# Changing a two-helix minibinder against NanR

The target is the transcriptional regulator NanR from Eubacteriales.

Target sequence: MLQLNKVSMRTQVYEIIKQKILSQEYDWGDQIRILPLCKELGVSNTPVREALSLLEMEGLVTSSLNSRVKVVEMTESLNNEMNQIFLVLISGSYQLCVVKNITSKLRIMLEKALEKQQKSLDKDIATSIHAALAFDRCFVDVIGNEKLSRAFEEQYTLLFLLARYNYQKAALNREDNIKEHVQILDAIRACEHELVHQLLIQHFDKHVD

Starting binder: SSRRLRRELIRALRRMIRLLQNILRRLQSRGSSSSGSGSSSSSSSASSASRRRILAIARRLLRALRELLAEAEEEEEQ

Folding the sequences together gives this model.
Amino acid sequence: MLQLNKVSMRTQVYEIIKQKILSQEYDWGDQIRILPLCKELGVSNTPVREALSLLEMEGLVTSSLNSRVKVVEMTESLNNEMNQIFLVLISGSYQLCVVKNITSKLRIMLEKALEKQQKSLDKDIATSIHAALAFDRCFVDVIGNEKLSRAFEEQYTLLFLLARYNYQKAALNREDNIKEHVQILDAIRACEHELVHQLLIQHFDKHVD
Amino acid sequence: SSRRLRRELIRALRRMIRLLQNILRRLQSRGSSSSGSGSSSSSSSASSASRRRILAIARRLLRALRELLAEAEEEEEQ
């Protein structure tokens, strides 16, 4: 077993497990069994254990009794906390757009992203979530600041799982998400910046009693 | 003018930093003081790992905002 191959295998196994979580092949609280996974992927247990350690550091899996590894299960508290951080990033980025006088560029980007999101309704839920997040990403990317774009990227996997969690609770509907994005875009077109902030606050409040 | 625009940028960055600091305080308080406010021990373990990731994201965003603020404040003084 070469060191180069070991590092490459770890990265490949990491991405495979991550995609299984994102696609719901592994669902909330599912146990990830190391030996079957080794057989499926044709690798030893070392790169699998290393990949699982990386996923645990990201909060996507947890280790429990008898070293069992399970997919994380979102809670309402963590859902709310992540939405608040995302709200700061998106709403703050909008404030920067207003101050920098680039809201027209943002509007054009959002119009294209919204059209793509509307077309995603004929696709699976994962495609729709990616399209919805691409709309939100426009607020950050238009600024052209790499540190802010990285902050969005670092949240992306959790934001995807958050959206899926909210769909499973029936707190999120793809058509309602589009309606909220339309309302936000209309407020931006009208230069009603305080309304944009209020709509963004409402948009990221996905709590269901 | 460019001076007015810079002052507005500084105010926006300070607002974002304050909001994020409030979030960080709540996340740190829940991790240290409250235990199982909702459910069983298994939810406590999952909550800890996810909380650590969320804290890391929040701290990195806070550093990025503080760097932007420092740059804007330095430019105003020049």

Every structure and binding outcome described here was computed, and none was measured in an experiment.

## 1. R30→Y/R60→F

In the starting binder, which served as the template, R30 on helix 1 hydrogen-bonded to target S77 and formed a salt bridge with target E81. R60 on helix 2 paired with target E154.

Predicted binding was about the same, so the template stayed. Y30 only grazed target S77, while F60 lay against target R150 and A151. Binder R53 took up a salt bridge with target E154 and binder R51 met target L78, which may have offset the lost charge pairs.

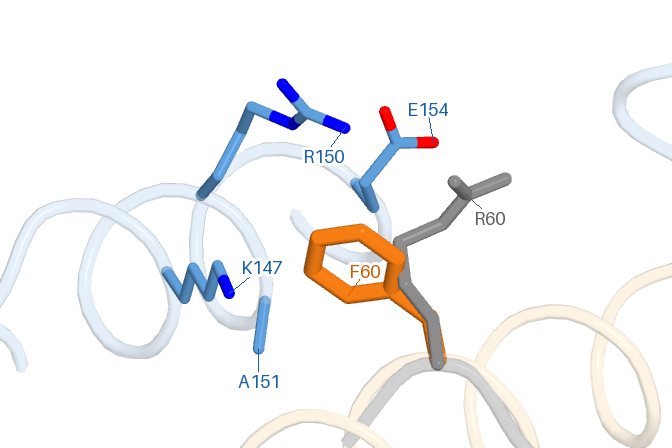
R60→F beside target K147, R150, A151 and E154, with the old side chain in gray, the new one in orange and target residues in blue. Here and below, any dashes link polar atoms that lie close in one sampled model; only those that persist from model to model count as bonds in the text.

## 2. E8→Q/S50→Q/R51→L

On helix 1, E8 rested on target V99. On helix 2, S50 touched target L78 and R51 had no steady partner.

The candidate performed much like the template in silico and was not kept. Q8 still met target V99, Q50 reached target V72 as well as L78, and L51 found no lasting contact. A polar amide may have gained little from these nonpolar neighbors.

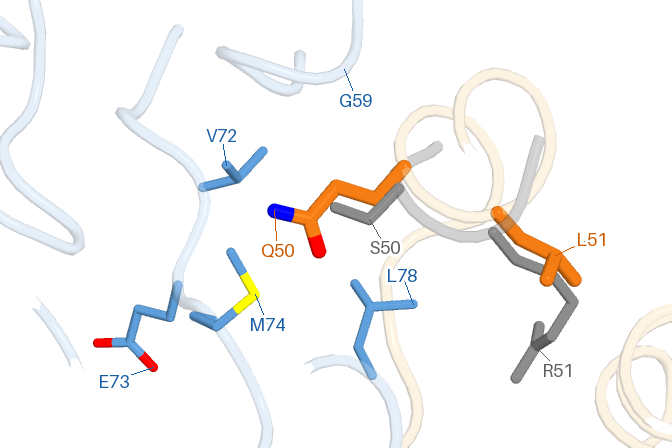
S50→Q/R51→L near target V72, M74 and L78.

## 3. L5→I

L5, near the start of helix 1, packed against target V99.

This candidate was a better predicted binder and became the template. I5 kept the same partner, and binder A12 now touched target Q95. The branched isoleucine may have seated the helix a little differently, though the contacts offered only a thin explanation.

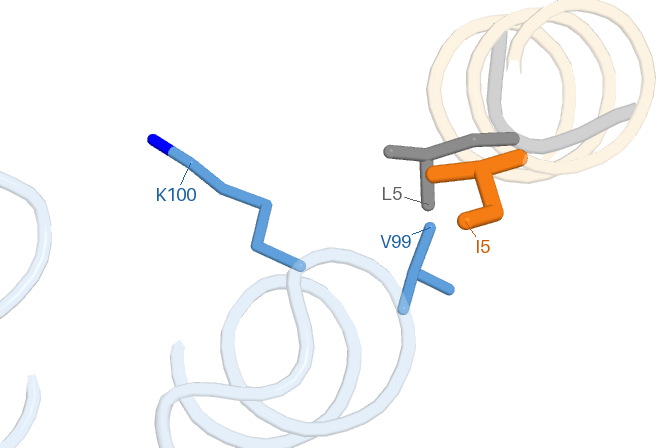
L5→I beside target V99 and K100.

## 4. A12→N/E67→D

A12 on helix 1 sat against target Q95, and E67 on helix 2 formed a salt bridge with target K147.

The pair was computed to be strongly unfavorable and was dropped. No reliable binding arrangement emerged. Asparagine might have crowded alanine's place, and the shorter aspartate might have missed the lysine. Both also form helices less readily than the residues they replaced.

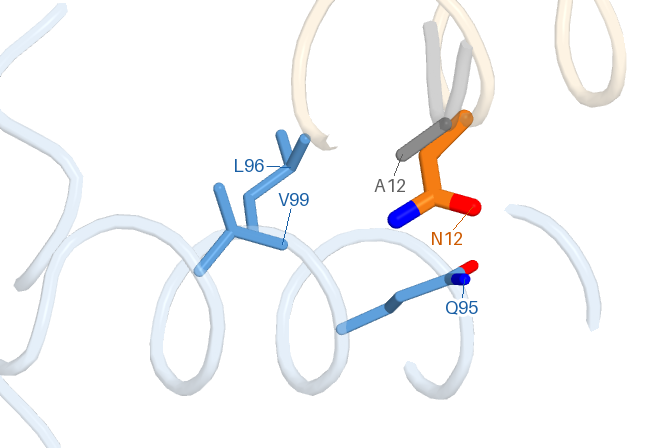
A12→N near target Q95, L96 and V99, with the candidate overlaid on the template's pose.

## 5. A46→H

A46, at the start of helix 2, lightly brushed target T62 and V72.

The change made no real difference to predicted binding and was set aside. H46 merely skimmed target E73, suggesting that this loosely engaged position had room for a ring but little use for one.

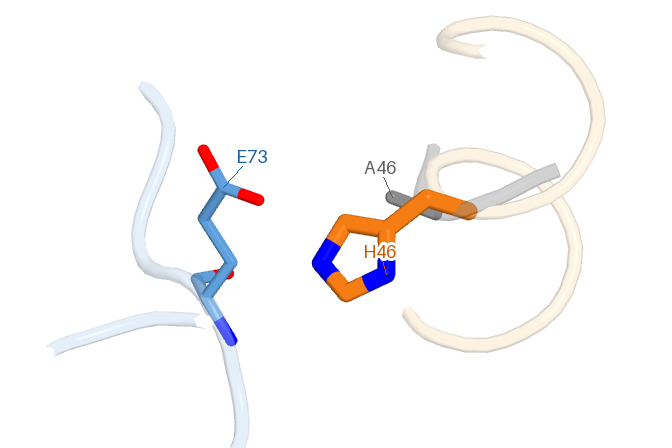
A46→H beside target E73, with the template overlaid on the candidate's pose.

## 6. S45→T/S50→L/A56→R

All three positions lay on helix 2. In the current template, S45 grazed target T62 and S63, S50 made only faint contact with target G59, V72 and L78, and A56 had no steady partner.

The candidate far outperformed the template in silico and replaced it. L50 nestled among target V72, M74, L78 and L158. T45 barely met target T62, and R56 skimmed target M57, E58 and G59. Hydrogen bonds also formed from binder R30 to target S77 and from binder loop residue S42 to target K70. Burying leucine in a hydrophobic pocket was the likeliest source of the gain, especially as glutamine there had brought no evident benefit, but no candidate isolated it.

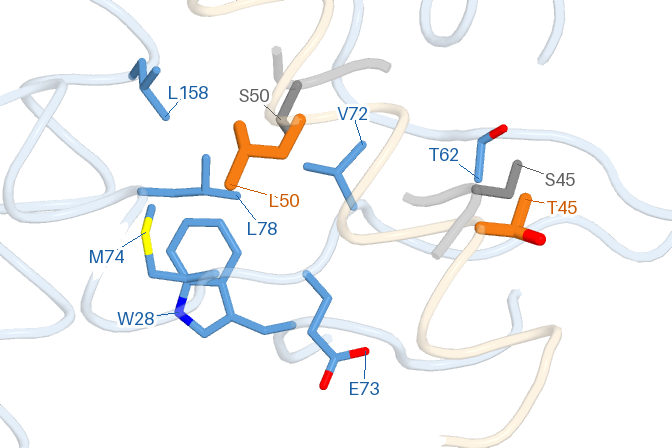
S45→T/S50→L with target T62, V72, M74, L78 and L158.

## 7. E8→V/L20→V/R51→E

E8 contacted target V99, L20 in the middle of helix 1 packed on target I85, and R51 now leaned on target L78.

This combination was predicted to bind much more weakly and was discarded. V8 and E51 retained their partners, but V20 met target V88 instead of I85. The shorter valine may have left the hydrophobic center underfilled, and the charge reversal at binder position 51 could also have contributed.

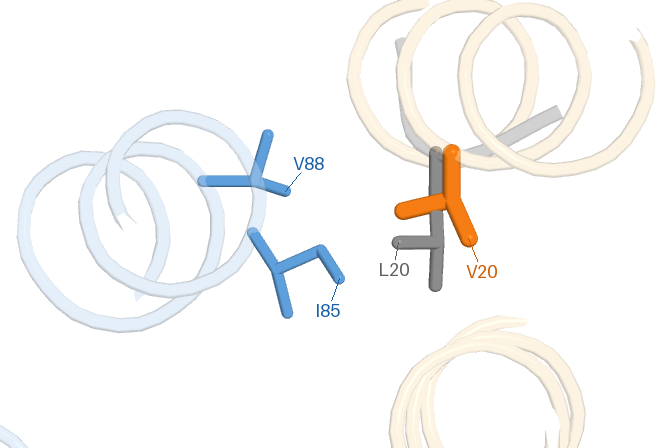
L20→V beside target I85 and V88.

## 8. R15→Y/A46→I

R15 on helix 1 lightly touched target Q95 and H197. A46 by now packed on target V72 and E73, with a backbone-to-backbone hydrogen bond to E73.

The result was a far poorer predicted binder, and the template stayed. Y15 had no steady contact. I46 spread across target T62, K70, V72 and E73, but lacked the backbone bond, and the binder shifted. Binder L61 gained target V88, while binder E8, L19 and S42 lost interactions. Extra bulk at position 46 may have pried the binder out of place, although tyrosine's part could not be separated.

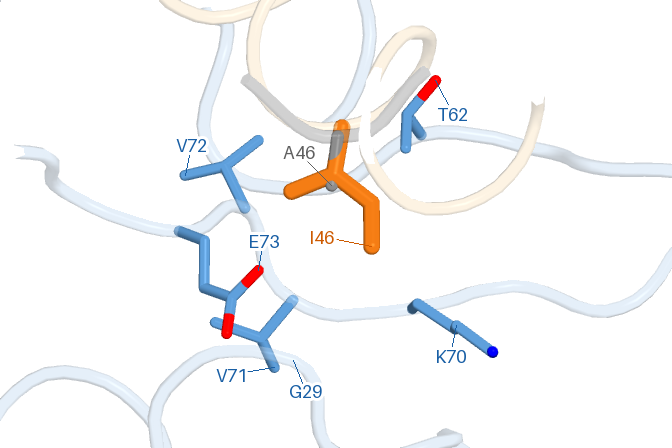
A46→I among target T62, K70, V72 and E73.

## 9. A46→H

This change was repeated on the newer template, where A46 lay snugly against target V72 and E73 and bonded to the E73 backbone.

This time it was predicted to bind worse and was rejected. H46 lay on target T62 and K70 instead. The backbone bond disappeared, as did hydrogen bonds from binder S42 to target K70 and binder S43 to target E73. Apparently, once this end of the helix had settled against the target, the ring no longer fitted. A change's effect could thus depend on its template.

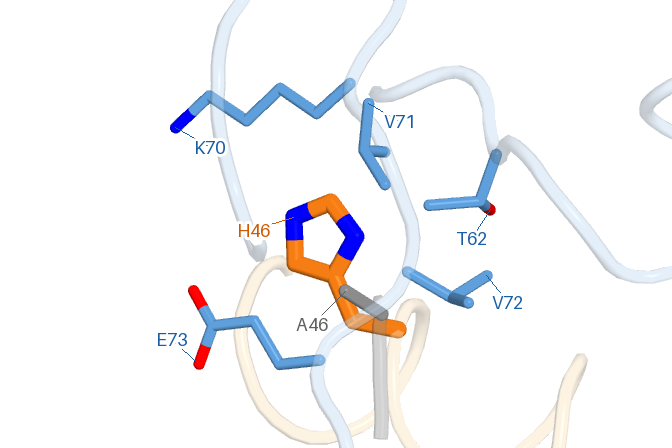
A46→H with target T62, K70, V72 and E73.

## 10. L20→K/I23→Q

These helix 1 residues shared a surface, with L20 on target I85 and I23 on target Q84 and I85.

The candidate underperformed badly in silico and was dropped. It had no dependable bound pose. Covering a hydrophobic surface with a charge and an amide would cost both groups their contact with water, a plausible cause.

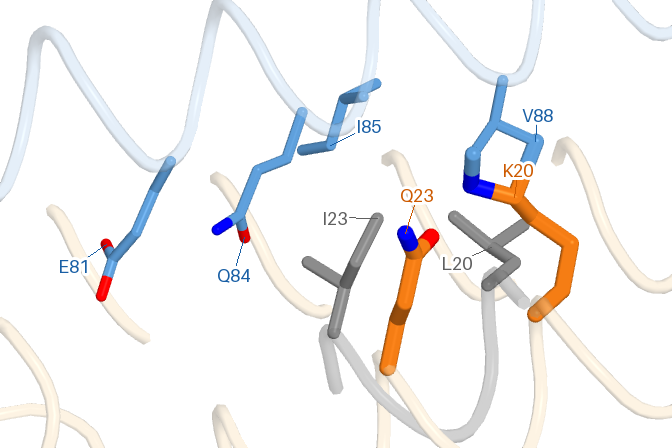
L20→K/I23→Q near target E81, Q84, I85 and V88.

## 11. I54→L/I57→V/R63→D

On helix 2, I54 packed against target L78, M82 and L158, and I57 against target M82 and Q155. R63 had no steady partner.

Predicted binding was much weaker, so the template stayed. L54 moved toward target E81 and I85 while retaining M82, V57 kept only target Q155, and D63 remained unengaged. Binder L50 lost target L158, and binder A58 lost target I85. Reshaping the isoleucines probably disturbed a closely fitted core, even though the replacements were hydrophobic too.

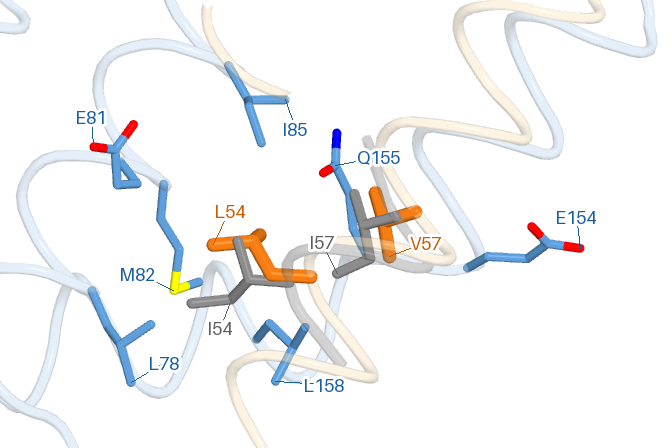
I54→L/I57→V around target L78, M82, I85, Q155 and L158.

## 12. R51→L/I54→L/I57→V

The same isoleucines, which flanked target M82, were changed together with R51, which rested on target L78.

These changes were computed to be unfavorable and were not retained. L51 still touched target L78. L54 held target L78 and M82 but missed L158, V57 again fell short of target M82, and binder A58 again lost target I85. The recurring losses implicated the isoleucine pair, without showing which mattered more.

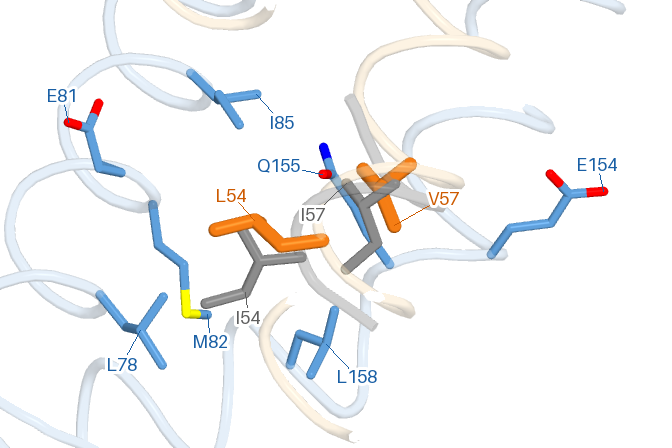
I54→L/I57→V with target L78, M82, Q155 and L158.

## 13. A58→W

A58, in the middle of helix 2, faced target I85.

Tryptophan made a much poorer predicted binder and was rejected. No trustworthy pose was found. Most likely, a space that suited a methyl group could not hold an indole ring.

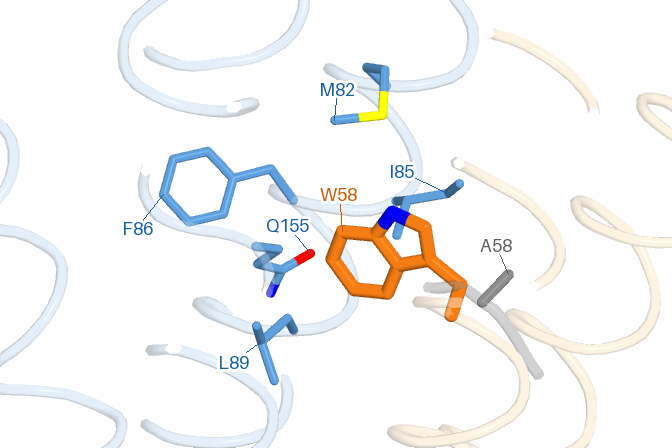
A58→W near target M82, I85, F86 and L89.

## 14. L13→M/S42→Q/E67→G

L13 on helix 1 packed on target L96, S42 in the loop hydrogen-bonded to target K70, and E67 paired with target K147.

The candidate was predicted to bind more weakly, leaving the template in place. None of the new residues held a steady contact. Binder L9 met target V99, while binder E8 lost it. Any of the vanished interactions could have mattered, and glycine may also have loosened helix 2.

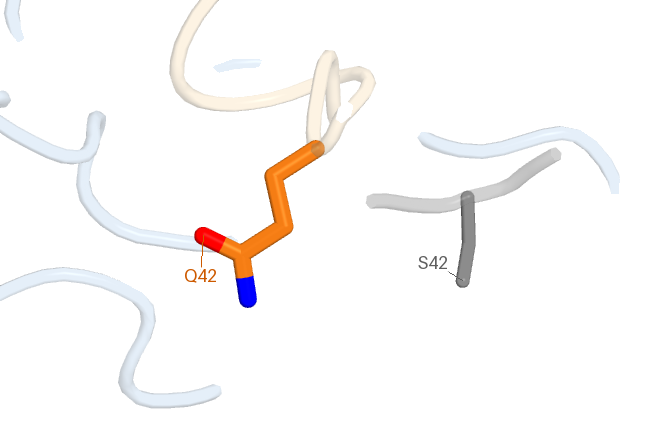
S42→Q, with the template overlaid on the candidate's pose and no target residue near enough to draw.

## 15. L20→M/S47→L/I54→V

L20 touched target I85, S47 on helix 2 grazed target E73, T75 and L78, and I54 lay against target L78, M82 and L158.

This set underperformed in silico and was not kept. M20 reached target I85 and V88, and L47 packed on target T75 and L78, but V54 retained only target M82. Binder S42 and S43 also lost interactions with target K70 and E73, respectively. The added contacts may have failed to repay a smaller side chain in the core.

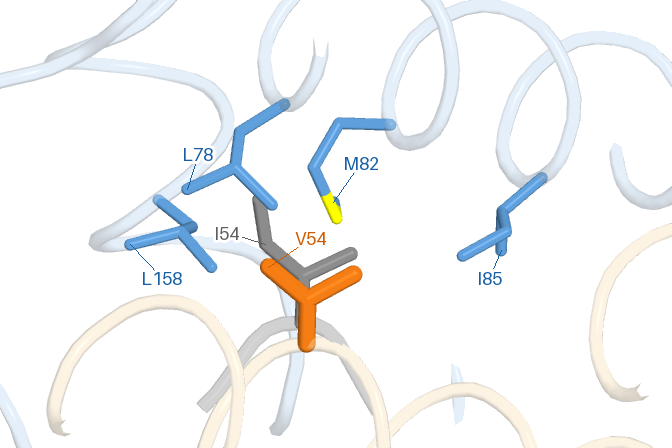
I54→V beside target L78, M82, I85 and L158.

## 16. L20→S/R51→H

L20 covered target I85, and R51 lay along target L78.

The pair was predicted to bind far worse and was discarded. H51 kept its partner, but S20 barely reached target V88. Binder L61 lost target L89, while binder T45 gained target T62. A small polar serine probably left a gap at the hydrophobic center, though histidine may have shared the blame.

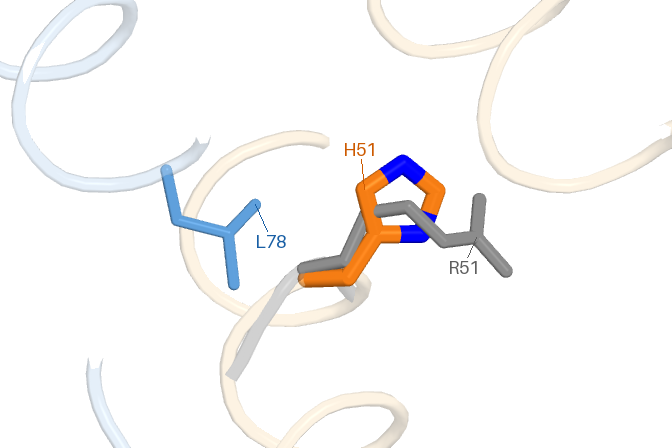
R51→H beside target L78.

## 17. L9→A/S47→A

L9 on helix 1 packed against target L96, while S47 only skimmed target E73, T75 and L78.

The candidate was predicted to bind more tightly and became the template. A9 sat on target Q95 and V98, and A47 remained as lightly engaged as the serine. Along helix 1, R6 gained target V99, L13 gained target G92 and M16 moved from target G92 to H197, while E8 and L20 released target V99 and I85, respectively. Less bulk at position 9 may have let the helix resettle, and alanine at 47 may have steadied helix 2.

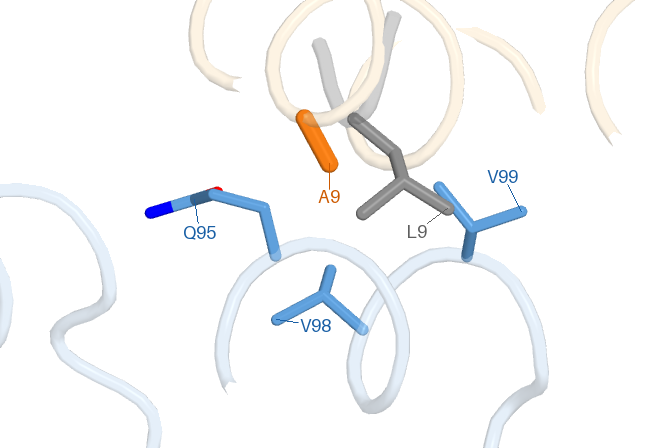
L9→A near target Q95, V98 and V99, with the template overlaid on the candidate's pose.

## 18. L27→F/L65→V

L27 on helix 1 packed on target E81, and L65 on helix 2 brushed target V88, L96 and L148.

These changes were computed to be highly unfavorable and were dropped. F27 touched target L78 as well as E81, and V65 only grazed target L148. Binder R6 and A9 lost their new contacts, while binder I5 and E8 returned to target V99 and M16 to target G92. The larger ring or the shorter valine may have undone the resettling of helix 1.

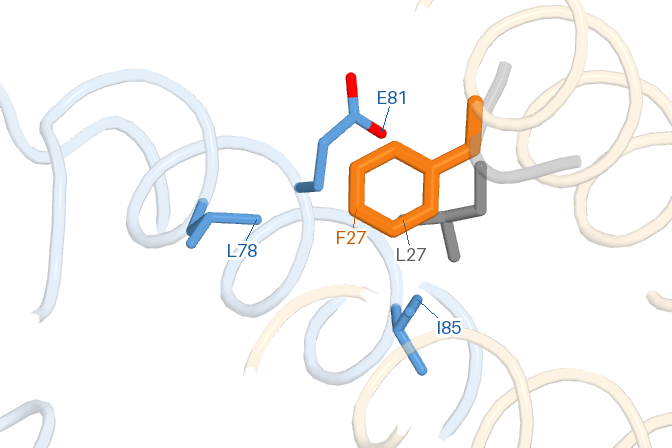
L27→F beside target L78, E81 and I85.

## What the predictions favor against NanR

Candidate 17 was the best overall, a far better predicted binder than the start, with a confidently modelled interface. It carried L5→I/L9→A/S45→T/S47→A/S50→L/A56→R.

Final binder: SSRRIRREAIRALRRMIRLLQNILRRLQSRGSSSSGSGSSSSSSTAASALRRRILRIARRLLRALRELLAEAEEEEEQ

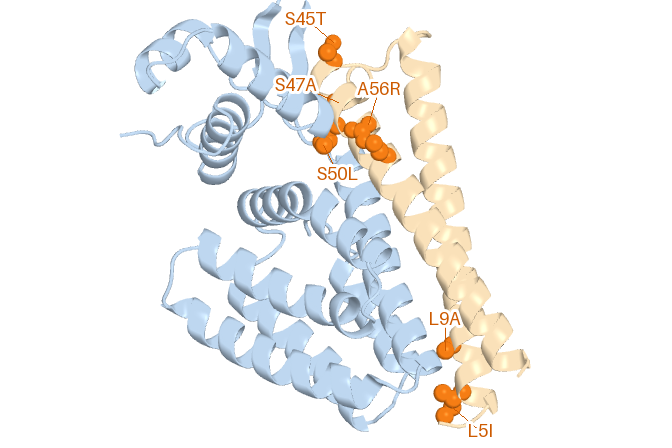
The final complex, with the target in pale blue, the binder in pale orange and the side chains that differ from the start as orange spheres.

The predictions favored a closely fitted hydrophobic core. Binder L50 filled the pocket formed by target V72, M74, L78 and L158, and isoleucines at binder positions 54 and 57 lay beside target M82 and Q155. Binder L20, I23 and L61 covered the surface around target I85, V88 and L89, while binder L13 and L68 met target L96. Every candidate that replaced L20 or I54 had poorer predicted binding, though always with other changes present.

Small side chains were favored where the binder came close: alanine at 58 against target I85, at 46 against target V72 and E73, and probably at 9 and 12 beside target Q95. At the rim, binder R26 and R30 paired with target E81, binder R60 with target E154, and binder E67 with target K147. R30 and R60 could be replaced together with little predicted effect in the starting design, whereas both candidates that changed E67, among other residues, fared worse.

The predictions argued against bulk at binder position 58, or at 46 once it was seated, against polar residues at 20 and 23, and against shortening or reshaping the core isoleucines.